# Substitutions in a minibinder against CsbD

The target was the general stress protein CsbD from Chitinophaga, or possibly one domain of it.

Target sequence: MKIQLHNWWELKKRLQKRYSHLSEEDLTYEYGKEQELIVRLQKKTGTSHDDMVRIIKSFQVAYLQHELL

Starting minibinder: SEAAIRAILKKLTIKRLFKLMDRAIDRLKSLMRALARAKAEGASEGVIMKLIEEIRNMQLLLFLINERLAKKQARRRARAASGGGGEDDDDD

Predicted structure:
Amino acid sequence: MKIQLHNWWELKKRLQKRYSHLSEEDLTYEYGKEQELIVRLQKKTGTSHDDMVRIIKSFQVAYLQHELL
Amino acid sequence: SEAAIRAILKKLTIKRLFKLMDRAIDRLKSLMRALARAKAEGASEGVIMKLIEEIRNMQLLLFLINERLAKKQARRRARAASGGGGEDDDDD
């Protein structure tokens, strides 16, 4: 999986809003450790790997609308 | 309209919503690449504004899909937590 997490602070806020049961520890991320984040989110949300990737990509693509203007 | 889109999404299964999300993401990425090419090639203002409008429409669709998925998945988790939920994972 080749996900880049450019706007982590915005992504983290959207994930917290979507999954209110996630703790601050669950929403930790270090550059280069994207797969570890995805696996953790899968376990905590009961979402398949591909569906979790789709959700994250959708947040990133929707957020990029401000960069187009 | 936004209300019409919500009505359609409400009838979809979680599985179908994720499939639609995947298609919307692919379409949006294609539109963003087309916009970048149009700007680089000096396309007309009309072409550029049309592409921007299509991008905005797909972003709205993604928002509405995520809104509906959040509602369906939260409902499914609540049923599982109560221990009396049905054997179906499809929460239409």

All structures and binding outcomes described here were predicted by computation, and none was measured.

## Trial 1: Phe18→Leu + Ile25→Met + Leu28→Met

In the binder's second helix, Phe18 rested on target Asp51 and Ile55, Ile25 on target Arg54, Lys57 and Ser58, and Leu28 on target Val61. The variant came out far behind the starting design in the prediction and could not be placed reliably. All three side chains stayed hydrophobic, suggesting that shape also mattered, though none could be blamed individually.

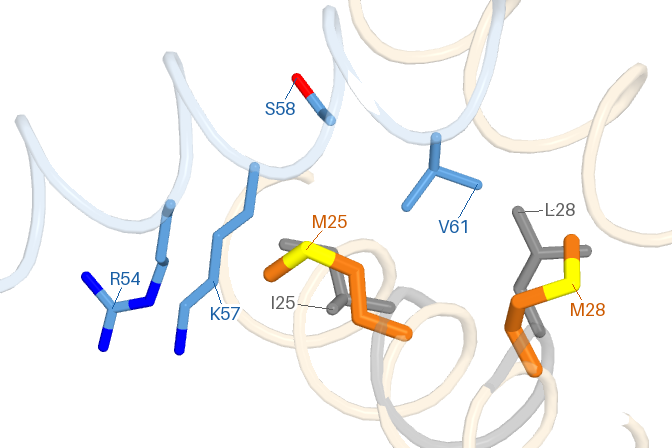
Ile25→Met and Leu28→Met near target Arg54, Lys57, Ser58 and Val61, with old side chains gray, new ones orange and target residues blue. Throughout, dashed lines are the polar contacts of just the one model drawn; only those that persist from model to model count as bonds in the text.

## Trial 2: Gln59→Val

Gln59, in the binder's third helix, hydrogen-bonded to the backbone of target Val61 and lay against target Gln65. Predicted binding was weaker. Valine touched target Ala62 and Gln65 but could not form the hydrogen bond, and binder Met32 and Leu62 lost contacts too. Its short, branched side chain probably fitted less well.

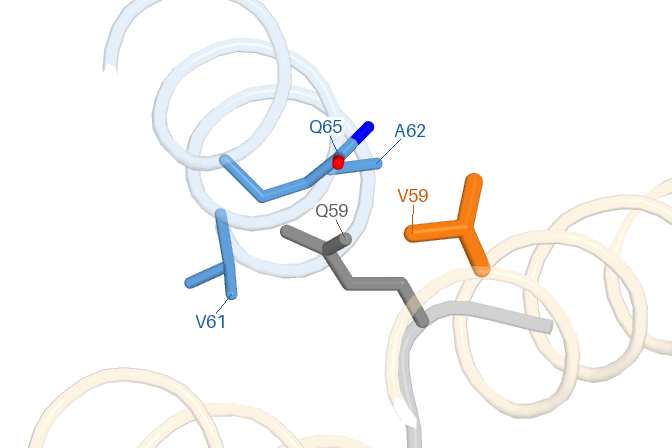
Gln59→Val beside target Val61, Ala62 and Gln65.

## Trial 3: Ile55→Met + Gln59→Tyr + Ala70→Ser

Along the third helix, binder Ile55 touched target Leu68, Gln59 met target Val61 and Gln65, and Ala70 sat against target Arg18. The variant scored about level with the starting design, which was retained. Tyr59 kept the backbone hydrogen bond, Ser70 stayed against the arginine, and binder Gln73 gained bonds to target Tyr19 and Thr47. Met55 lost steady contact, so gains and losses may have cancelled.

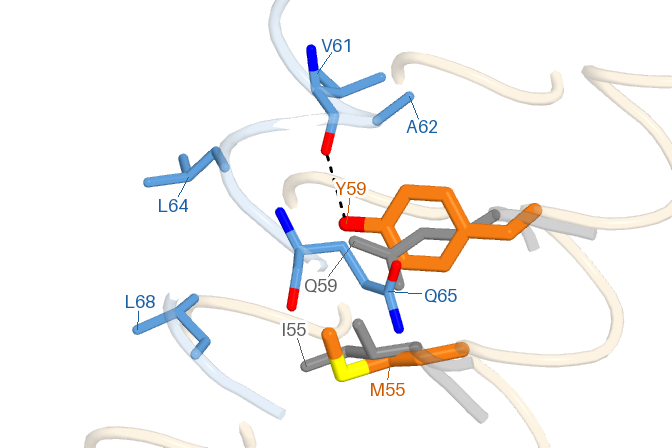
Gln59→Tyr and Ile55→Met near target Val61, Ala62, Gln65 and Leu68.

## Trial 4: Asp22→Gly + Met32→Ile + Lys71→Val

Binder Asp22 formed a salt bridge with target Arg54, Met32 contacted target Val61 and Leu68, and Lys71 had no lasting partner. The combination was computed to be favorable and became the best design so far.

Gly22 gave up the salt bridge, Ile32 met target Leu64, and Val71 made no steady contact. Binder Gln73 gained hydrogen bonds to target Tyr19 and Thr47, and binder Arg76 to the backbone of target Gly46. These may have helped, although the same Gln73 bonds had brought no net gain in trial 3. No single substitution could be credited.

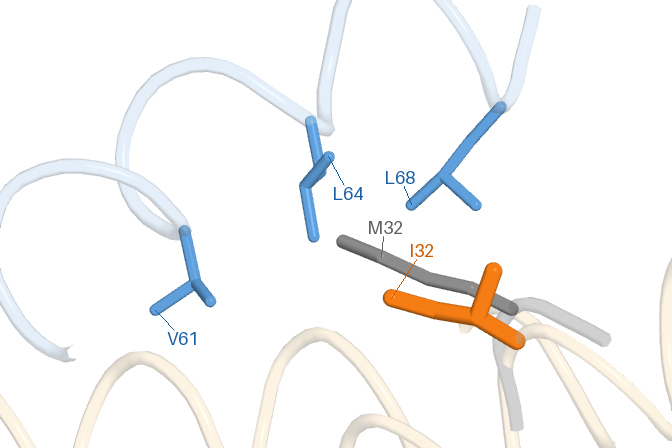
Met32→Ile near target Val61, Leu64 and Leu68.

## Trial 5: Asn66→His

From the third helix, binder Asn66 hydrogen-bonded to target Arg18 and Ser58. Histidine scored below the best design so far, despite keeping both bonds and adding contact with target Ile55 and Phe59. The contacts did not explain the decline; perhaps the ring fitted less comfortably than the small amide.

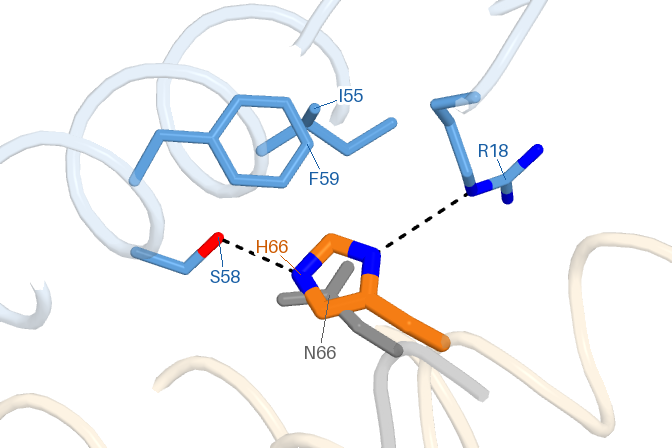
Asn66→His among target Arg18, Ile55, Ser58 and Phe59.

## Trial 6: Met21→Pro

Binder Met21 reached from the second helix to target Arg54, Ile55 and Ser58. Predicted binding was much weaker, and no dependable arrangement of the complex emerged. Proline lacks both methionine's reach and the backbone hydrogen that a helix uses for bonding, so it probably harmed packing and helix together.

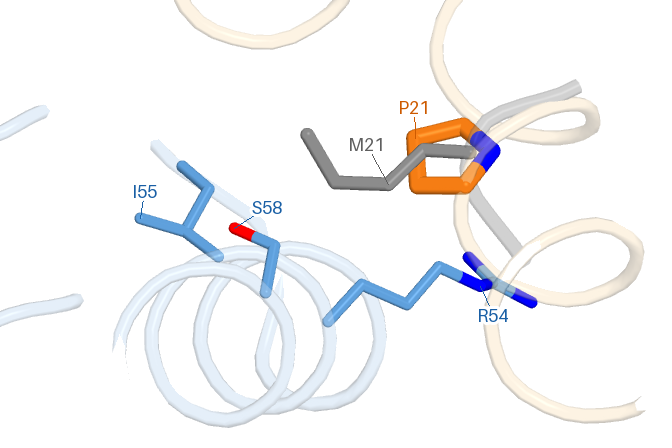
Met21→Pro, laid onto the earlier design's pose, near target Arg54, Ile55 and Ser58.

## Trial 7: Met21→Gln + Asn66→Tyr + Leu69→Glu

Binder Met21 lay across target Arg54, Ile55 and Ser58, Asn66 bonded to target Arg18 and Ser58, and Leu69 grazed that same Arg18. This set was computed to be highly unfavorable, leaving the binder's position uncertain. A polar group at 21 or a bulky ring at 66 could have been responsible, and the effect of Glu69 could not be separated.

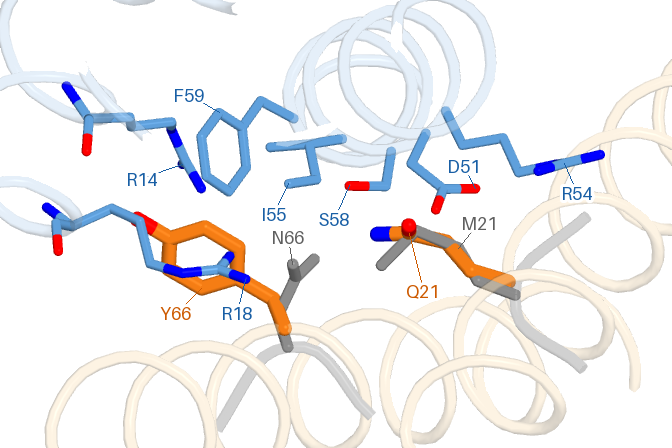
Met21→Gln and Asn66→Tyr, laid onto the earlier pose, near target Arg18, Arg54, Ile55, Ser58 and Phe59.

## Trial 8: Leu35→Ile + Ala70→Trp + Gln73→Phe

Binder Leu35 touched target Leu68, Ala70 adjoined target Arg18, and Gln73 hydrogen-bonded to target Arg18, Tyr19 and Thr47. The variant fell far behind in the prediction, without a trustworthy binding mode. Phenylalanine cannot make glutamine's hydrogen bonds, and tryptophan may have crowded the arginine, but neither was tested alone.

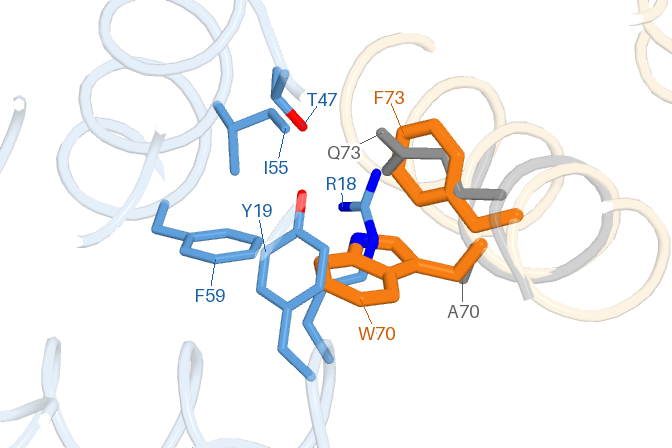
Ala70→Trp and Gln73→Phe, superposed on the earlier pose, near target Arg18, Tyr19 and Thr47.

## Trial 9: Ile25→Gln

Binder Ile25 nestled against target Arg54, Lys57 and Ser58. With glutamine, the design was expected to be a much weaker binder and had no well-defined placement. Arginine and lysine carry long hydrocarbon stems beneath their charged tips, and these probably suited a nonpolar neighbor better than an amide.

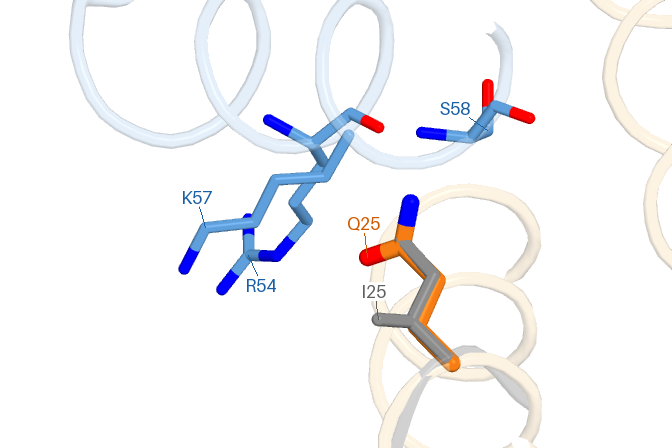
Ile25→Gln, laid onto the earlier pose, beside target Arg54, Lys57 and Ser58.

## Trial 10: Met21→Gln + Ile55→Asp

Binder Met21 covered target Arg54, Ile55 and Ser58, while the binder's own Ile55 met target Leu68. The pair scored far below the best design so far, and the complex could not be modelled with confidence. Both substitutions put polar groups against partly or wholly nonpolar surfaces. Gln21 had now appeared in two large declines, though never alone.

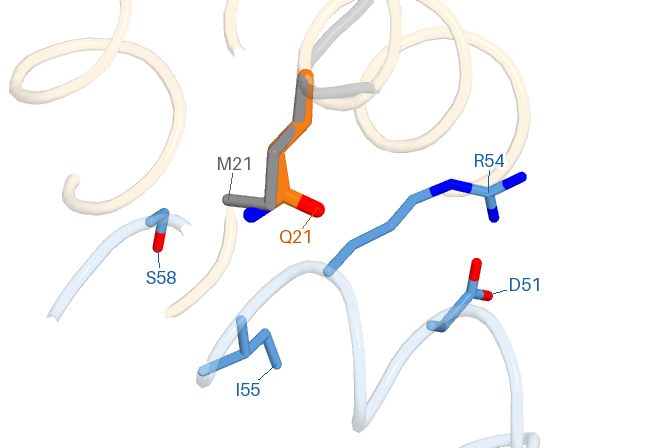
Met21→Gln, superposed on the earlier pose, near target Asp51, Arg54, Ile55 and Ser58.

## Trial 11: Ile25→Asp

Binder Ile25 bordered two positive residues, target Arg54 and Lys57, as well as target Ser58. Aspartate was computed to be strongly unfavorable, with no reliable docked structure. Opposite charge was evidently insufficient. As with glutamine, the likely cost was the loss of nonpolar packing against the stems of those side chains.

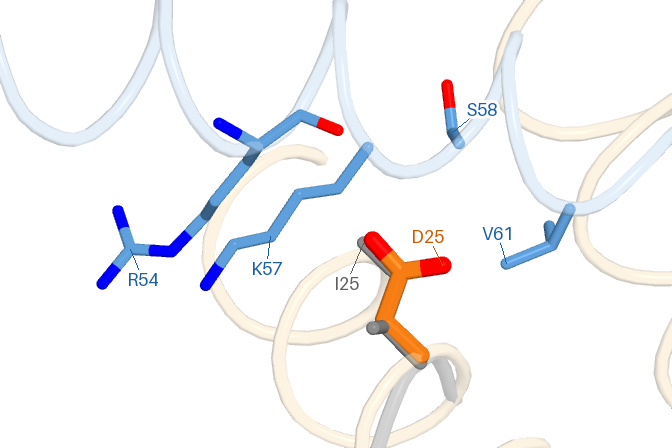
Ile25→Asp, laid onto the earlier pose, near target Arg54, Lys57, Ser58 and Val61.

## Trial 12: Ile25→Met + Leu69→Phe + Arg76→Tyr

Binder Ile25 sat on target Arg54, Lys57 and Ser58, Leu69 brushed target Arg18, and Arg76 bonded to the backbone of target Gly46. Predicted binding was far weaker, and the binder's placement was unresolved. Met25 was shared with trial 1, hinting that nonpolar character alone was not enough there, but either new aromatic ring could also have caused the decline.

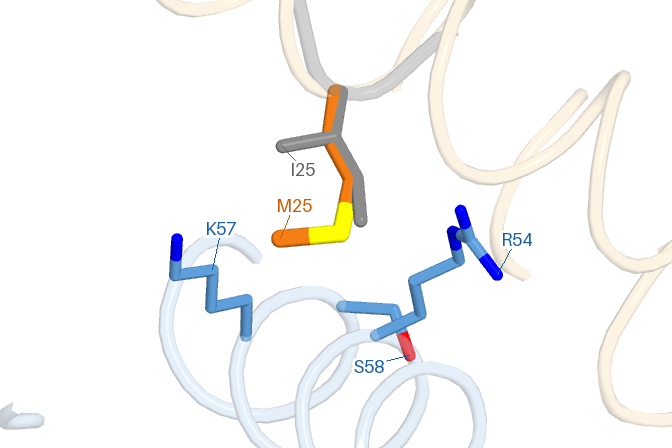
Ile25→Met, superposed on the earlier pose, beside target Arg54, Lys57 and Ser58.

## Trial 13: Leu61→Phe

Leu61, in the binder's third helix, had no consistent contact with the target. Phenylalanine came out ahead in the prediction and was carried forward in the new best design so far. It made no steady target contact either, so the contacts offered no explanation. Better packing within the binder was one possibility.

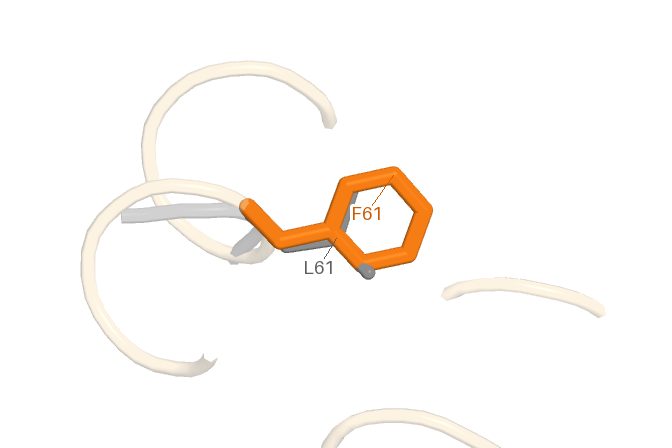
Leu61→Phe, with no target residue close enough to be drawn.

## Trial 14: Gly22→Asp + Asn66→His + Gln73→Glu

Binder Gly22 scarcely reached target Arg54, Asn66 bonded to target Arg18 and Ser58, and Gln73 bonded to target Arg18, Tyr19 and Thr47. The variant scored far below the best design so far.

Asp22 restored the salt bridge to target Arg54, and His66 repeated its contacts from trial 5. Glu73 formed a salt bridge with target Arg18 but lost target Tyr19 and Thr47. Two added salt bridges apparently could not offset that loss and a histidine already predicted to be unfavorable alone.

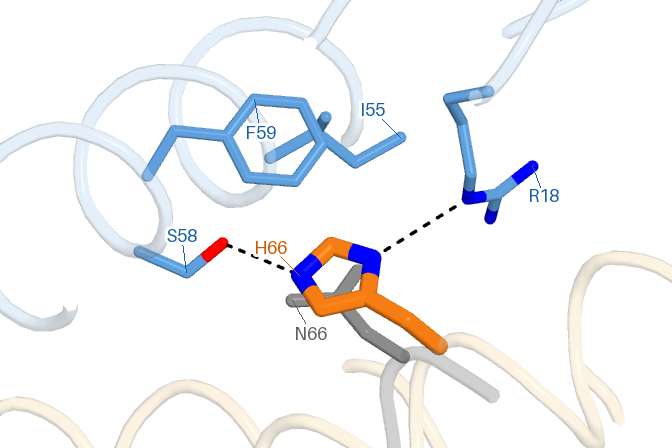
Asn66→His near target Arg18, Ile55, Ser58 and Phe59.

## Trial 15: Lys39→Asp + Leu62→Asn

Binder Lys39 made only glancing contact with target Leu68, and Leu62 leaned on target Ser58. The resulting design was expected to be a far weaker binder and found no convincing position on the target. Both aspartate and asparagine favor helices less than the residues they replaced, and Asn62 also removed nonpolar bulk, so either could have contributed.

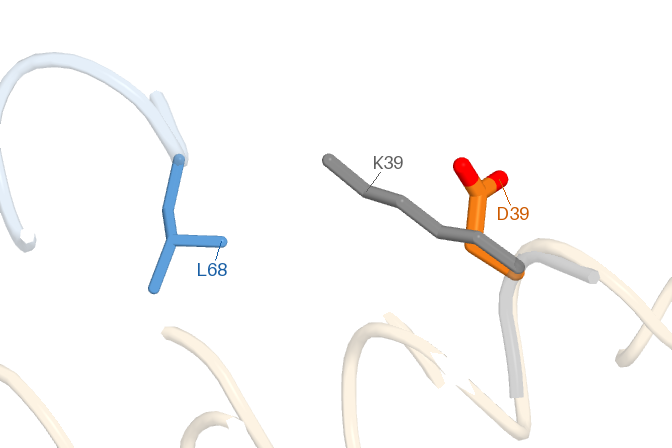
Lys39→Asp, laid onto the earlier pose, near target Leu68.

## Trial 16: Phe18→Tyr + Leu28→Ile + Gln59→Trp

Binder Phe18 now contacted target Thr47, Asp51 and Ile55, while Leu28 touched target Val61 and Gln59 touched target Gln65. The combination came out far behind in the prediction, and its binding mode was uncertain. An added hydroxyl, altered branching or a much larger ring could each have spoiled the fit.

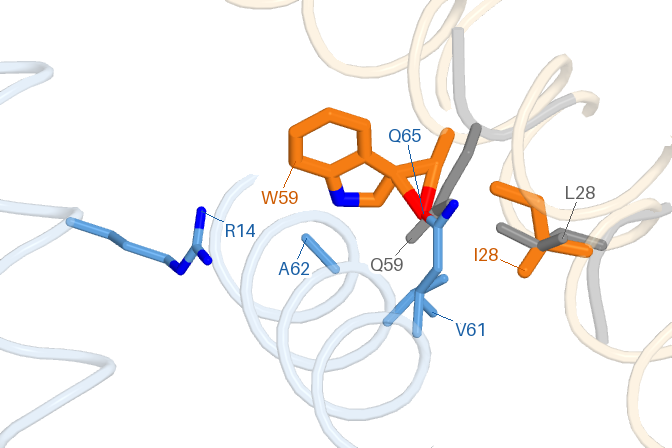
Gln59→Trp and Leu28→Ile near target Arg14, Val61, Ala62 and Gln65.

## Trial 17: Gln59→Val

In the best design so far, binder Gln59 lay against target Gln65 without its original backbone hydrogen bond. Predicted binding was weaker with valine, as in trial 2. The new side chain only skimmed target Ala62 and Gln65, and binder Gln73 lost its packing against target Tyr19. The repeat suggested that reach or shape mattered here, beyond the hydrogen bond.

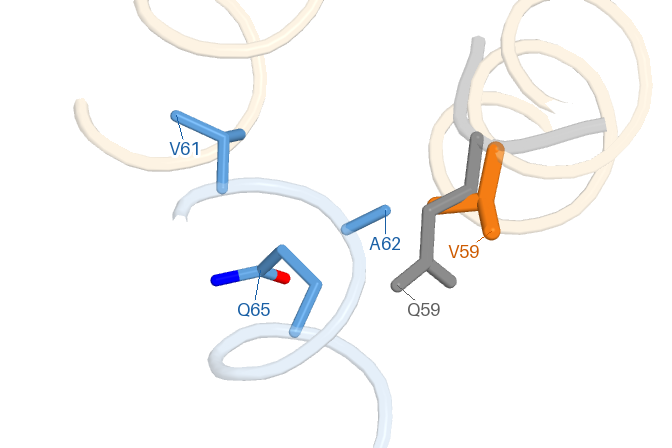
Gln59→Val near target Val61, Ala62 and Gln65.

## Trial 18: Ile25→Leu + Ile32→Met

Binder Ile25 contacted target Arg54, Lys57 and Ser58, and Ile32 lightly touched target Leu64 and Leu68. Predicted binding was stronger, and both substitutions were kept.

Leu25 retained all three partners, while the restored Met32 just reached target Leu68. Binder Asn66 regained contact with target Phe59, and binder Lys29 no longer sat close to the like charge of target Lys57, although binder Leu62 lost target Ser58. A small favorable shift was plausible, but neither substitution could be credited alone.

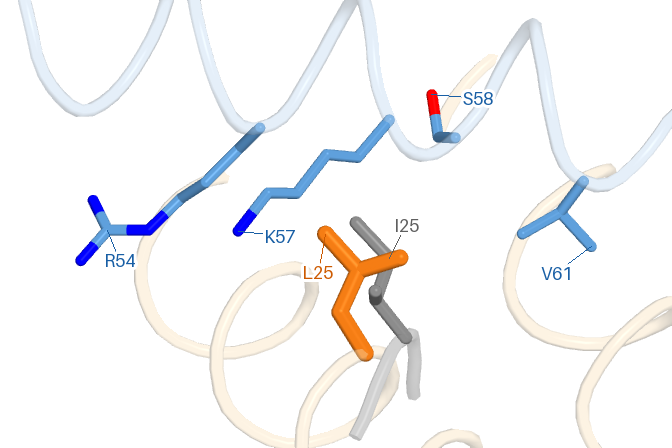
Ile25→Leu beside target Arg54, Lys57, Ser58 and Val61.

## The final design

Trial 18 gave the best design overall, which scored far above the start and had a confidently predicted interface. With Met32 restored, its net changes were Asp22→Gly + Ile25→Leu + Leu61→Phe + Lys71→Val.

Final sequence: SEAAIRAILKKLTIKRLFKLMGRALDRLKSLMRALARAKAEGASEGVIMKLIEEIRNMQLFLFLINERLAVKQARRRARAASGGGGEDDDDD

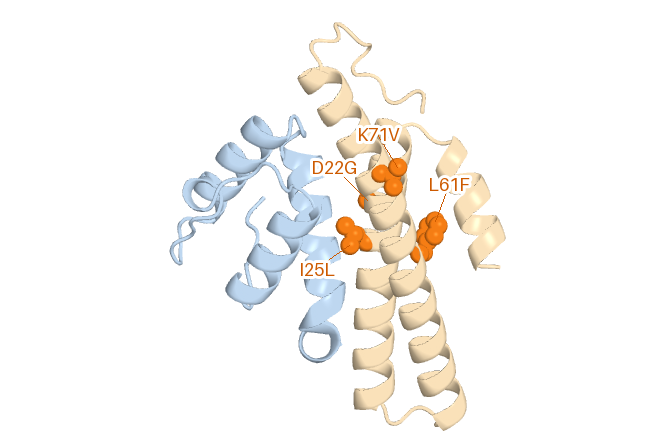
The final complex, with the target pale blue, the binder pale orange and side chains that differ from the start as orange spheres.

## What the target wants from a binder

The predictions favored a nonpolar stripe along the binder's second helix: Phe18 against target Thr47, Asp51 and Ile55; Met21 against target Arg54, Ile55 and Ser58; Leu25 against target Arg54, Lys57 and Ser58; and Leu28 against target Val61. Position 25 accepted leucine or isoleucine despite its charged neighbors.

On the third helix they favored neutral amides, with Asn66 bonding to target Arg18 and Ser58, and Gln73 to target Arg18, Tyr19 and Thr47. Small Ala70 fitted against target Arg18, and Arg77 bonded to target His21. Without steady target contact, phenylalanine was still preferred to leucine at binder position 61.

The clearest substitutions to avoid, each computed to be unfavorable alone, were proline at 21, glutamine or aspartate at 25, valine at 59 and histidine at 66. Evidence against glutamine at 21, methionine at 25 and large rings at 66, 70 or 73 came only from combinations. Overall, the predictions favored close nonpolar fit and these hydrogen bonds over added salt bridges.